# Fitting a helical minibinder to SsrA-binding protein

SsrA-binding protein from Actinomycetota poses a problem of mixed chemistry. The site considered here has aromatic and aliphatic side chains set among charged ones, many of them arginines. A binder has to cover the nonpolar patches while leaving the nearby charges either paired or exposed to water.

Target sequence: MSEANDRTVATNRRARHAFDLLDTWEAGLVLRGSEVKSLRDAKVQITESFGRPENGEIWLLGLHISPYSMSGGEGMGHDPDRPRKLLLHRAEIRRITERMNLEGLSLIPLRLYFKAGHAKVEIALARGRKLHDKRQALARREADREADRAMARGRRR

Starting binder, 93 residues: SLDEEFQALIRIIRILERMKKSLIKVLKKELRILRRLQDENGGEDSKAPEVQKQRKIVKGQQNKIDDVNKIYFKTMLKASDVLQMIEEEIESQ

Folding the sequences together gives this model.
Amino acid sequence: MSEANDRTVATNRRARHAFDLLDTWEAGLVLRGSEVKSLRDAKVQITESFGRPENGEIWLLGLHISPYSMSGGEGMGHDPDRPRKLLLHRAEIRRITERMNLEGLSLIPLRLYFKAGHAKVEIALARGRKLHDKRQALARREADREADRAMARGRRR
Amino acid sequence: SLDEEFQALIRIIRILERMKKSLIKVLKKELRILRRLQDENGGEDSKAPEVQKQRKIVKGQQNKIDDVNKIYFKTMLKASDVLQMIEEEIESQ
């Protein structure tokens, strides 16, 4: 029962409103001990983070993991905003990188969780939504409703 | 007004998308140069001076793209939030 052994730490729900999500992968996340402790306390901000291919690896940028503090220590253990390496198969790295370059796609984390004691992240290829088009469609629907109301008022006369 | 804020965010997104596209084009060019230099100087693991210099150029381009992406994602999320507010306002009428 994999869900009984998995513990979700953070979910990027805002991403679905701003981006169309395509293929997804599970990646490992290279963390320091203090970062793992902070994650277990859900002291993480995932929503503005993104994946970046570089030199045959993929890095997660903009992931904020708050400093772990038990008592007495400021800033001990890690830079909260450091780039963090994703653990993926080489073939997965190549496929993701090619699609990002060919299709102009972004790579964004959807969920950060523990699976069998290891930190994992679900990452997705994503395309920015055409928000302006959605705004225009909304305006057209409102204009159509107003026209229907005006015609209904005219018919009652 | 929410609509004025939304339109301002959309203008910023369009600028950022153009910047990203331009920077990616340059990165692709610099990667092709890097591959050629590697092929001429002993492969992907070459330590030849020309290859090392080109790696720094590629890294510089990647850093510029990273900076634009940070702003782009933040701006996209904000624009999406504002659009949801507009939709809720219309639905409440």
């Amino acid at each position: 029962m994999s869900e009984a052994n998995d513990r979700t730490v953070a979910t990027n729900r805002r991403a679905r409103h701003a981006f169309d999500l395509l293929d997804t992968w599970e990646a490992g996340l290279v963390l320091r001990g203090s970062e793992v402790k902070s994650l277990r306390d859900a002291k993480v901000q995932i929503t503005e983070s993104f994946g970046r291919p570089e030199n045959g690896e993929i890095w997660l940028l903009g992931l904020h993991i708050s400093p772990y503090s038990m008592s007495g220590g400021e800033g001990m253990g890690h830079d909260p905003d450091r780039p963090r390496k994703l653990l993926l198969h080489r073939a997965e790295i190549r496929r993701i990188t090619e699609r990002m370059n060919l299709e102009g796609l972004s790579l964004i984390p959807l969920r950060l969780y523990f699976k069998a004691g290891h930190a994992k992240v679900e990452i997705a290829l994503a395309r920015g939504r055409k928000l302006h088009d959605k705004r225009q469609a909304l305006a057209r629907r409102e204009a159509d409703r107003e026209a229907d109301r005006a015609m209904a008022r005219g018919r009652r006369r | 007004s929410l609509d004025e804020e939304f339109q301002a965010l959309i203008r910023i997104i369009r600028i950022l998308e153009r910047m990203k596209k331009s920077l990616i084009k340059v990165l692709k060019k610099e990667l092709r140069i890097l591959r050629r230099l590697q092929d001429e100087n002993g492969g992907e693991d070459s330590k030849a001076p020309e290859v090392q210099k080109q790696r720094k150029i590629v890294k510089g381009q990647q850093n510029k793209i990273d900076d634009v992406n940070k702003i782009y994602f933040k701006t996209m999320l904000k624009a999406s939030d504002v659009l949801q507010m507009i939709e809720e306002e219309i639905e409440s009428q």

All structures and effects described here were computed by a predictive model, not measured. Each candidate was made from the best design up to that point, called the reference.

## 1. Phe73→Ile

Against the target, the Phe73→Ile variant was predicted to perform better than the starting design, and it became the reference. In the binder's second helix, Phe73 had rested against target Phe19, Phe50, Ser106 and Ile108. Isoleucine kept Phe50 and Ile108 and added Glu48. A smaller, branched side chain may have let the helix settle more comfortably on this largely nonpolar patch.

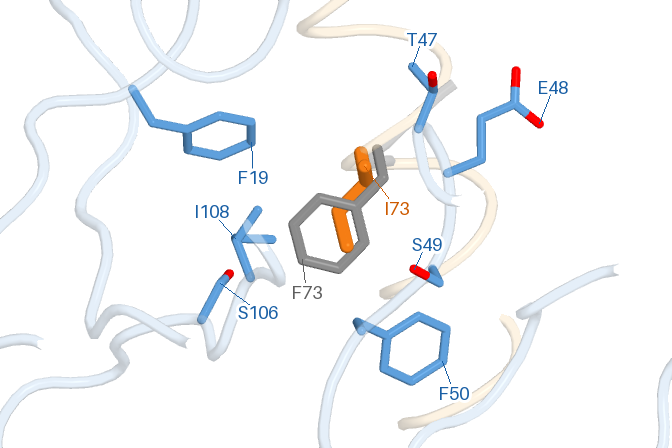
Phe73→Ile, with the old side chain in gray, the new one in orange, and target residues including Phe19, Phe50 and Ile108 in blue. In every panel, a dashed line is a polar contact in that particular model; the text goes by what most predictions agree on, which may be fewer bonds.

## 2. Arg14→Met + Glu91→Arg

Binding was modelled for this pair, which neither helped nor hurt, so the reference stayed. Binder Arg14, in the first helix, had only grazed target His132, as binder Glu91 had target Arg145. Neither replacement made a lasting contact, so little was apparently at stake.

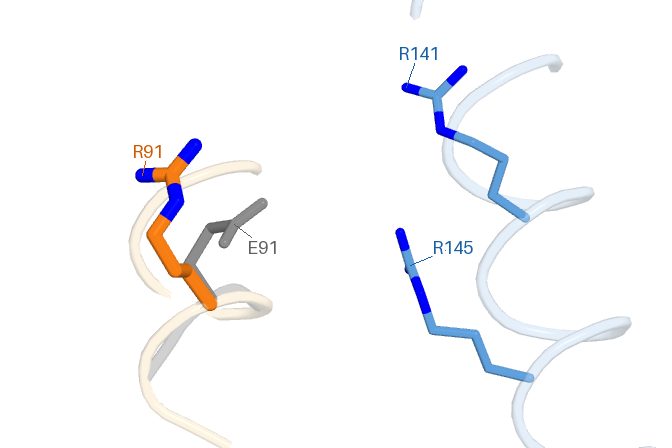
Glu91→Arg beside target Arg141 and Arg145.

## 3. Gln62→Glu + Asn69→Met

According to the prediction, these second-helix mutations made the binder no better or worse at holding the target, and they were dropped. Glu62 formed a salt bridge with target Arg52 but also approached target Glu54, so attraction and repulsion may have cancelled. Met69 lay against target Phe50, as the asparagine had.

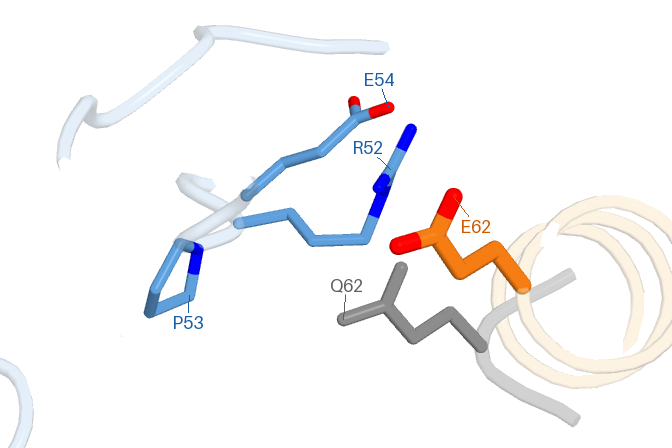
Gln62→Glu with target Arg52, Pro53 and Glu54.

## 4. Asp66→Glu + Leu83→Phe

Predicted binding stayed put with this pair, and so did the reference. Glu66 remained against target Arg52 but lacked the aspartate's salt bridge. Phe83 retained the leucine's contacts with target Lys134, Arg135 and Leu138 while losing Leu131. Together, the larger side chains offered no evident advantage.

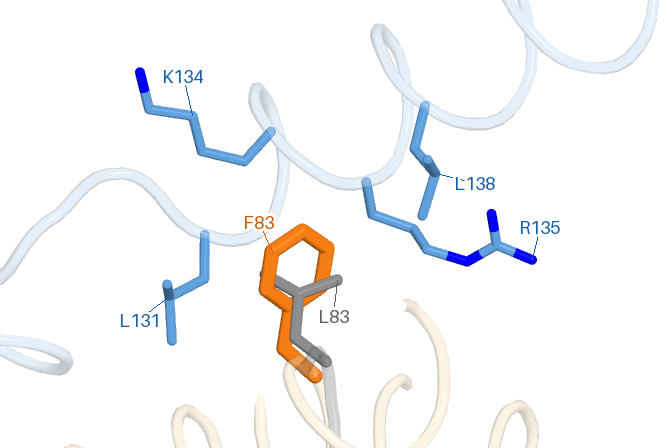
Leu83→Phe among target Leu131, Lys134, Arg135 and Leu138.

## 5. Lys28→Asp + Glu87→Thr

In the model, this variant performed on par with the reference and was set aside. Asp28 lost the lysine's hydrogen bond to the backbone of target Asn101. Thr87 gave up a salt bridge to target Lys134 and scarcely reached Leu138. Neither polar link seemed essential, perhaps because water competes well for such groups.

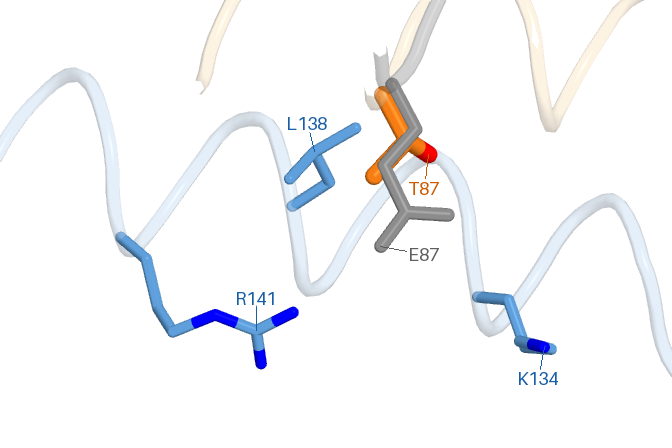
Glu87→Thr near target Lys134, Leu138 and Arg141.

## 6. Asp3→Ile + Ser80→Asn

Binding was computed for these two mutations, which hurt it and were rejected. Ile3 could not replace the aspartate's salt bridge to target Arg135. Ser80 had hydrogen-bonded to the backbone of target His17, whereas the larger Asn80 bonded to target Arg129 instead. Either loss could have mattered, and the pair did not separate them.

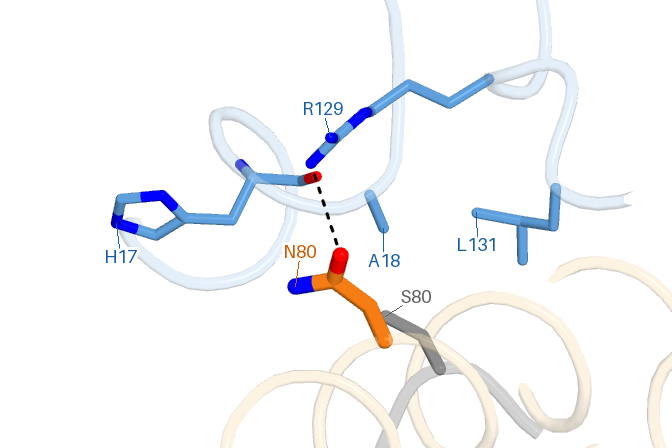
Ser80→Asn with target His17, Ala18 and Arg129.

## 7. Leu77→Trp

The prediction had Leu77→Trp making the binder worse at holding the target, so leucine stayed. It had touched target Arg14 and Thr47. Tryptophan spread across target Asn12, Arg14, Ala15, Ala18 and Phe19 and hydrogen-bonded to the Thr47 backbone, but binder Ile73 lost target Glu48 and Ile108. The bulky ring may have gained its contacts by disturbing a neighbor's fit.

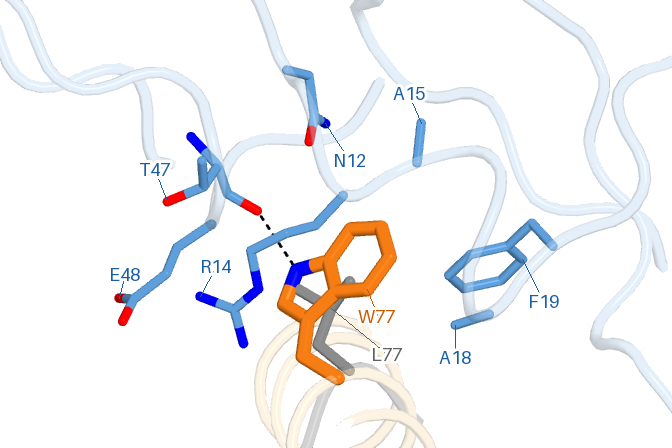
Leu77→Trp amid target Arg14, Ala18, Phe19 and Thr47.

## 8. Glu91→Arg

With Glu91→Arg alone, expected binding did not move, and the mutation was not kept. Near the end of the second helix, the glutamate had only brushed target Arg145, and arginine found no stable partner. That remoteness probably explains why a charge reversal was tolerated.

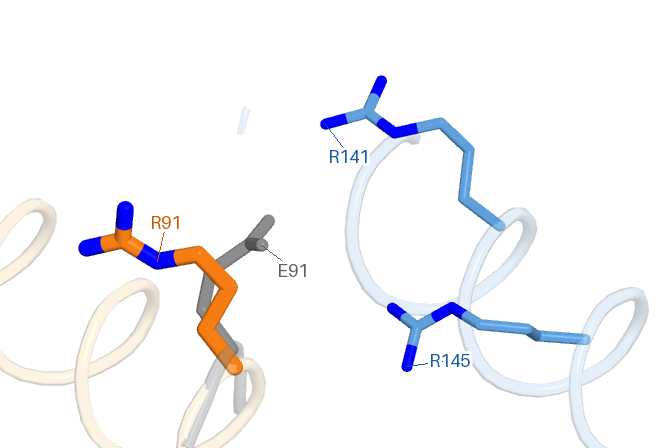
Glu91→Arg shown with target Arg141 and Arg145.

## 9. Gln7→Met + Glu91→Thr

This variant was predicted to match the reference and did not replace it. In the first helix, Met7 settled against target His132, which glutamine had only skimmed, while Thr91 made no persistent contact. The added packing brought no apparent net benefit.

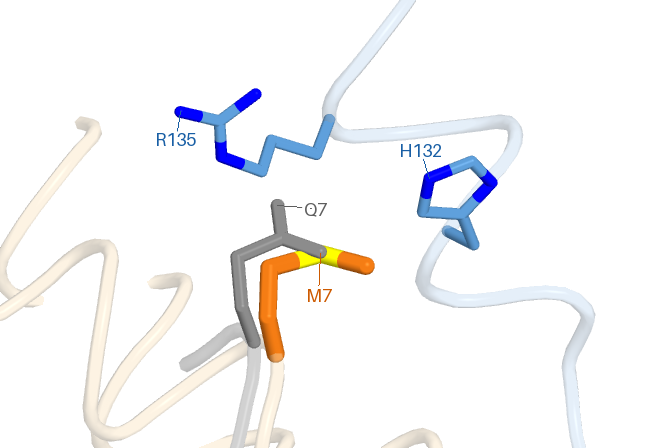
Gln7→Met next to target His132 and Arg135.

## 10. Lys59→Arg

Binding was modelled for Lys59→Arg, which made no real difference, so lysine remained. Binder Lys59 had formed a salt bridge with target Glu54 while lying near the like-charged Arg52. Arginine engaged neither, possibly giving up an attraction and a repulsion of similar size.

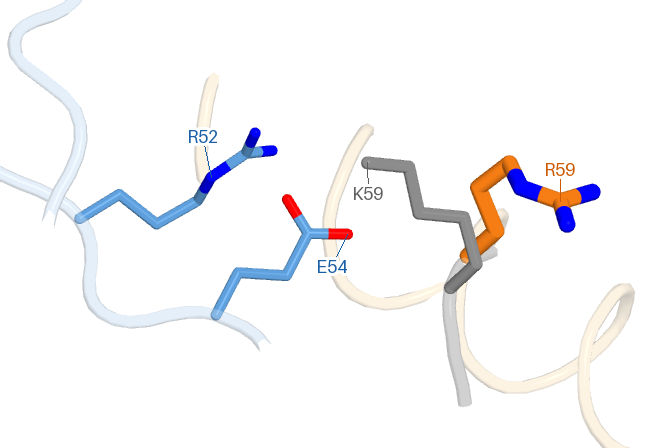
Lys59→Arg with target Arg52 and Glu54.

## 11. Asp66→Lys + Asp81→Asn

By the model's estimate, this pair weakened the binder's hold, and it was discarded. Both aspartates had formed salt bridges, Asp66 with target Arg52 and Asp81 with target Arg14. Lys66 paired with target Glu54 but placed a positive charge beside Arg52, and Asn81 hardly reached the aspartate's old partner. Making the binder more positive opposite these arginines was a plausible cause, though neither mutation could be singled out.

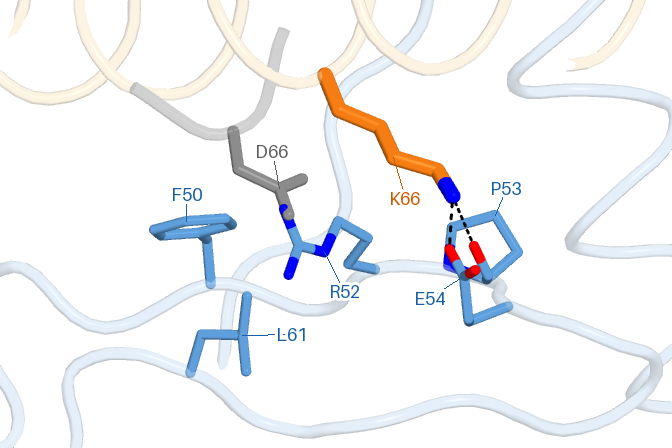
Asp66→Lys near target Arg52, Pro53 and Glu54.

## 12. Asp66→Leu + Glu87→Leu

Computed binding held steady with the two leucines, leaving the reference unchanged. Salt bridges to target Arg52 and Lys134 gave way to packing: Leu66 on target Arg52 and Pro53, and Leu87 on target Ala137, Leu138 and Arg141. Arginine has an aliphatic stem as well as a charged tip, so nonpolar contact may have compensated.

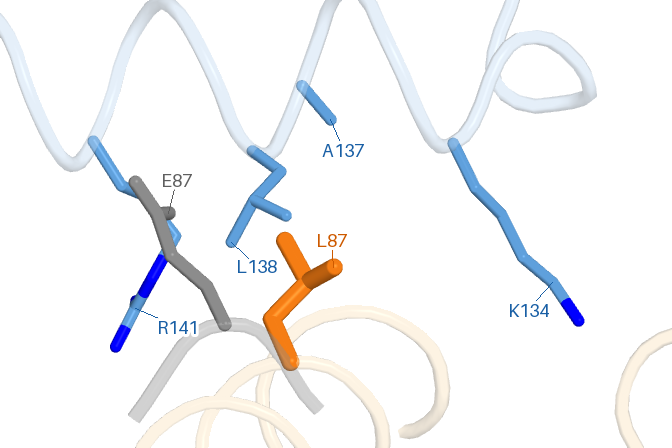
Glu87→Leu among target Lys134, Ala137, Leu138 and Arg141.

## 13. Lys59→His

The Lys59→His variant performed level with the reference in the prediction and was not adopted. Histidine replaced the salt bridge to target Glu54 with a hydrogen bond and, being mostly neutral, avoided a like charge near target Arg52. Binder position 59 again appeared permissive.

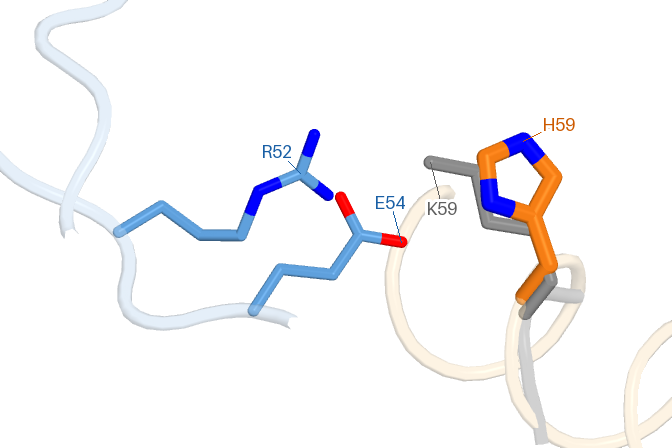
Lys59→His beside target Arg52 and Glu54.

## 14. Lys28→Val + Tyr72→Lys

When binding was modelled, this pair hurt it, and the reference stood. Val28 lost the hydrogen bond to the backbone of target Asn101. Binder Tyr72 had leaned on target Phe19, whereas Lys72 only grazed Ser106. Because candidate 5 had tolerated losing the same hydrogen bond, suspicion fell on swapping a ring for a charge beside a nonpolar patch, although that mutation was not tested alone.

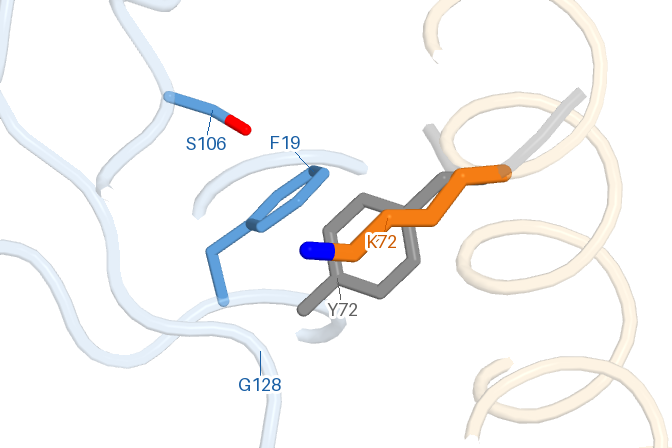
Tyr72→Lys with target Phe19, Ser106 and Gly128.

## 15. Lys20→Arg + Asp66→Gln

According to the prediction, this pair made the binder better at holding the target, and it joined Ile73 in the new reference. Binder Lys20 had scarcely reached the target, but Arg20 lay against target Gly104 and hydrogen-bonded to its backbone. Gln66 gave up the salt bridge to target Arg52, packed against Arg52 and Pro53, and hydrogen-bonded to Asn101.

The pose also shifted, bringing binder Ile24 and Leu27 onto target Leu102. Fuller use of the first helix may explain the gain, with two long polar side chains helping to hold it there. The credit belonged to the pair, since neither mutation was isolated.

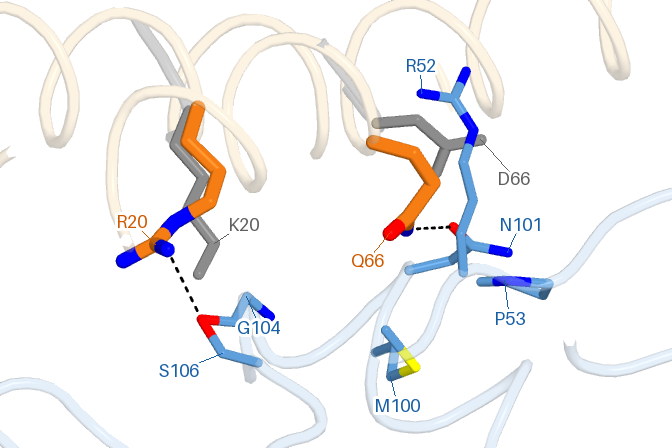
Lys20→Arg + Asp66→Gln, with the old binder laid onto the new pose, near target Arg52, Pro53, Asn101 and Gly104.

## 16. Asn69→Met

With Asn69→Met, predicted binding went down sharply, and asparagine was retained. It had sat lightly beside target Met100, Leu105 and Ser106. Methionine pressed on Ser106, while binder Arg20, Ile24 and Leu27 lost their packing on target Gly104, Leu102 and Asn101, respectively.

The same mutation had been tolerated in candidate 3, alongside Gln62→Glu and on an earlier reference. The shifted pose may have left less room for it, a reminder that a mutation's effect can depend on its background.

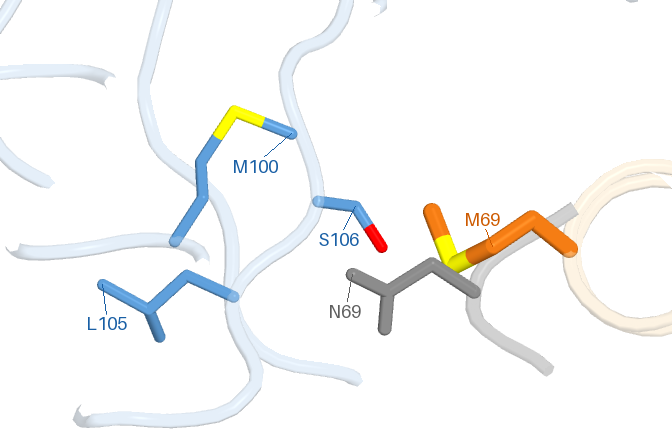
Asn69→Met facing target Met100, Leu105 and Ser106.

## 17. Ile10→Val

The Ile10→Val variant was computed to perform about as well as the reference and was not carried forward. Isoleucine had rested on target His132, which the shorter valine barely reached. This first-helix contact evidently could be loosened at little cost.

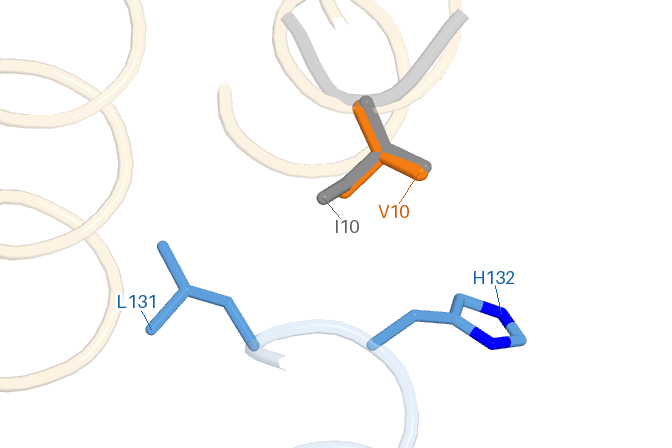
Ile10→Val near target Leu131 and His132.

## What this target wants from a binder

The best design was candidate 15, carrying Lys20→Arg + Asp66→Gln + Phe73→Ile. It was predicted to bind far better than the start, and its interface was modelled with confidence.

Final sequence: SLDEEFQALIRIIRILERMRKSLIKVLKKELRILRRLQDENGGEDSKAPEVQKQRKIVKGQQNKIQDVNKIYIKTMLKASDVLQMIEEEIESQ

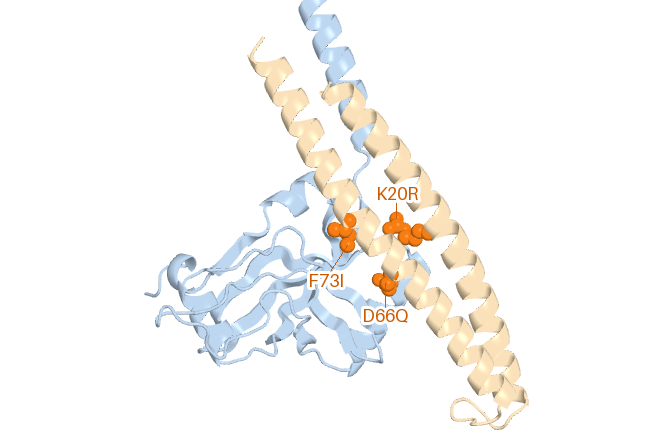
The final complex, with the target in pale blue, the binder in pale orange, and the mutated side chains Arg20, Gln66 and Ile73 as orange spheres.

The predictions favored a nonpolar center of moderately sized side chains, with binder Ile73, Met76 and Leu77 covering the area around target Phe19, Phe50 and Ile108, and binder Phe6 and Leu83 meeting target Leu131. They also favored long hydrogen-bonding side chains, Arg20 and Gln66 together, directed at target Gly104 and Asn101, with binder Ile24 and Leu27 on target Leu102. Around these, the best design kept acidic Asp3 and Asp81 opposite target arginines, a small Ser80 against the target backbone, and an aromatic Tyr72, although the evidence for those four came only from paired mutations.

The models argued against tryptophan at binder position 77, methionine at 69 in the final pose and, more tentatively, lysine at 66 or 72. Positions 10, 59, 87 and 91 tolerated the replacements tried but offered no predicted gain.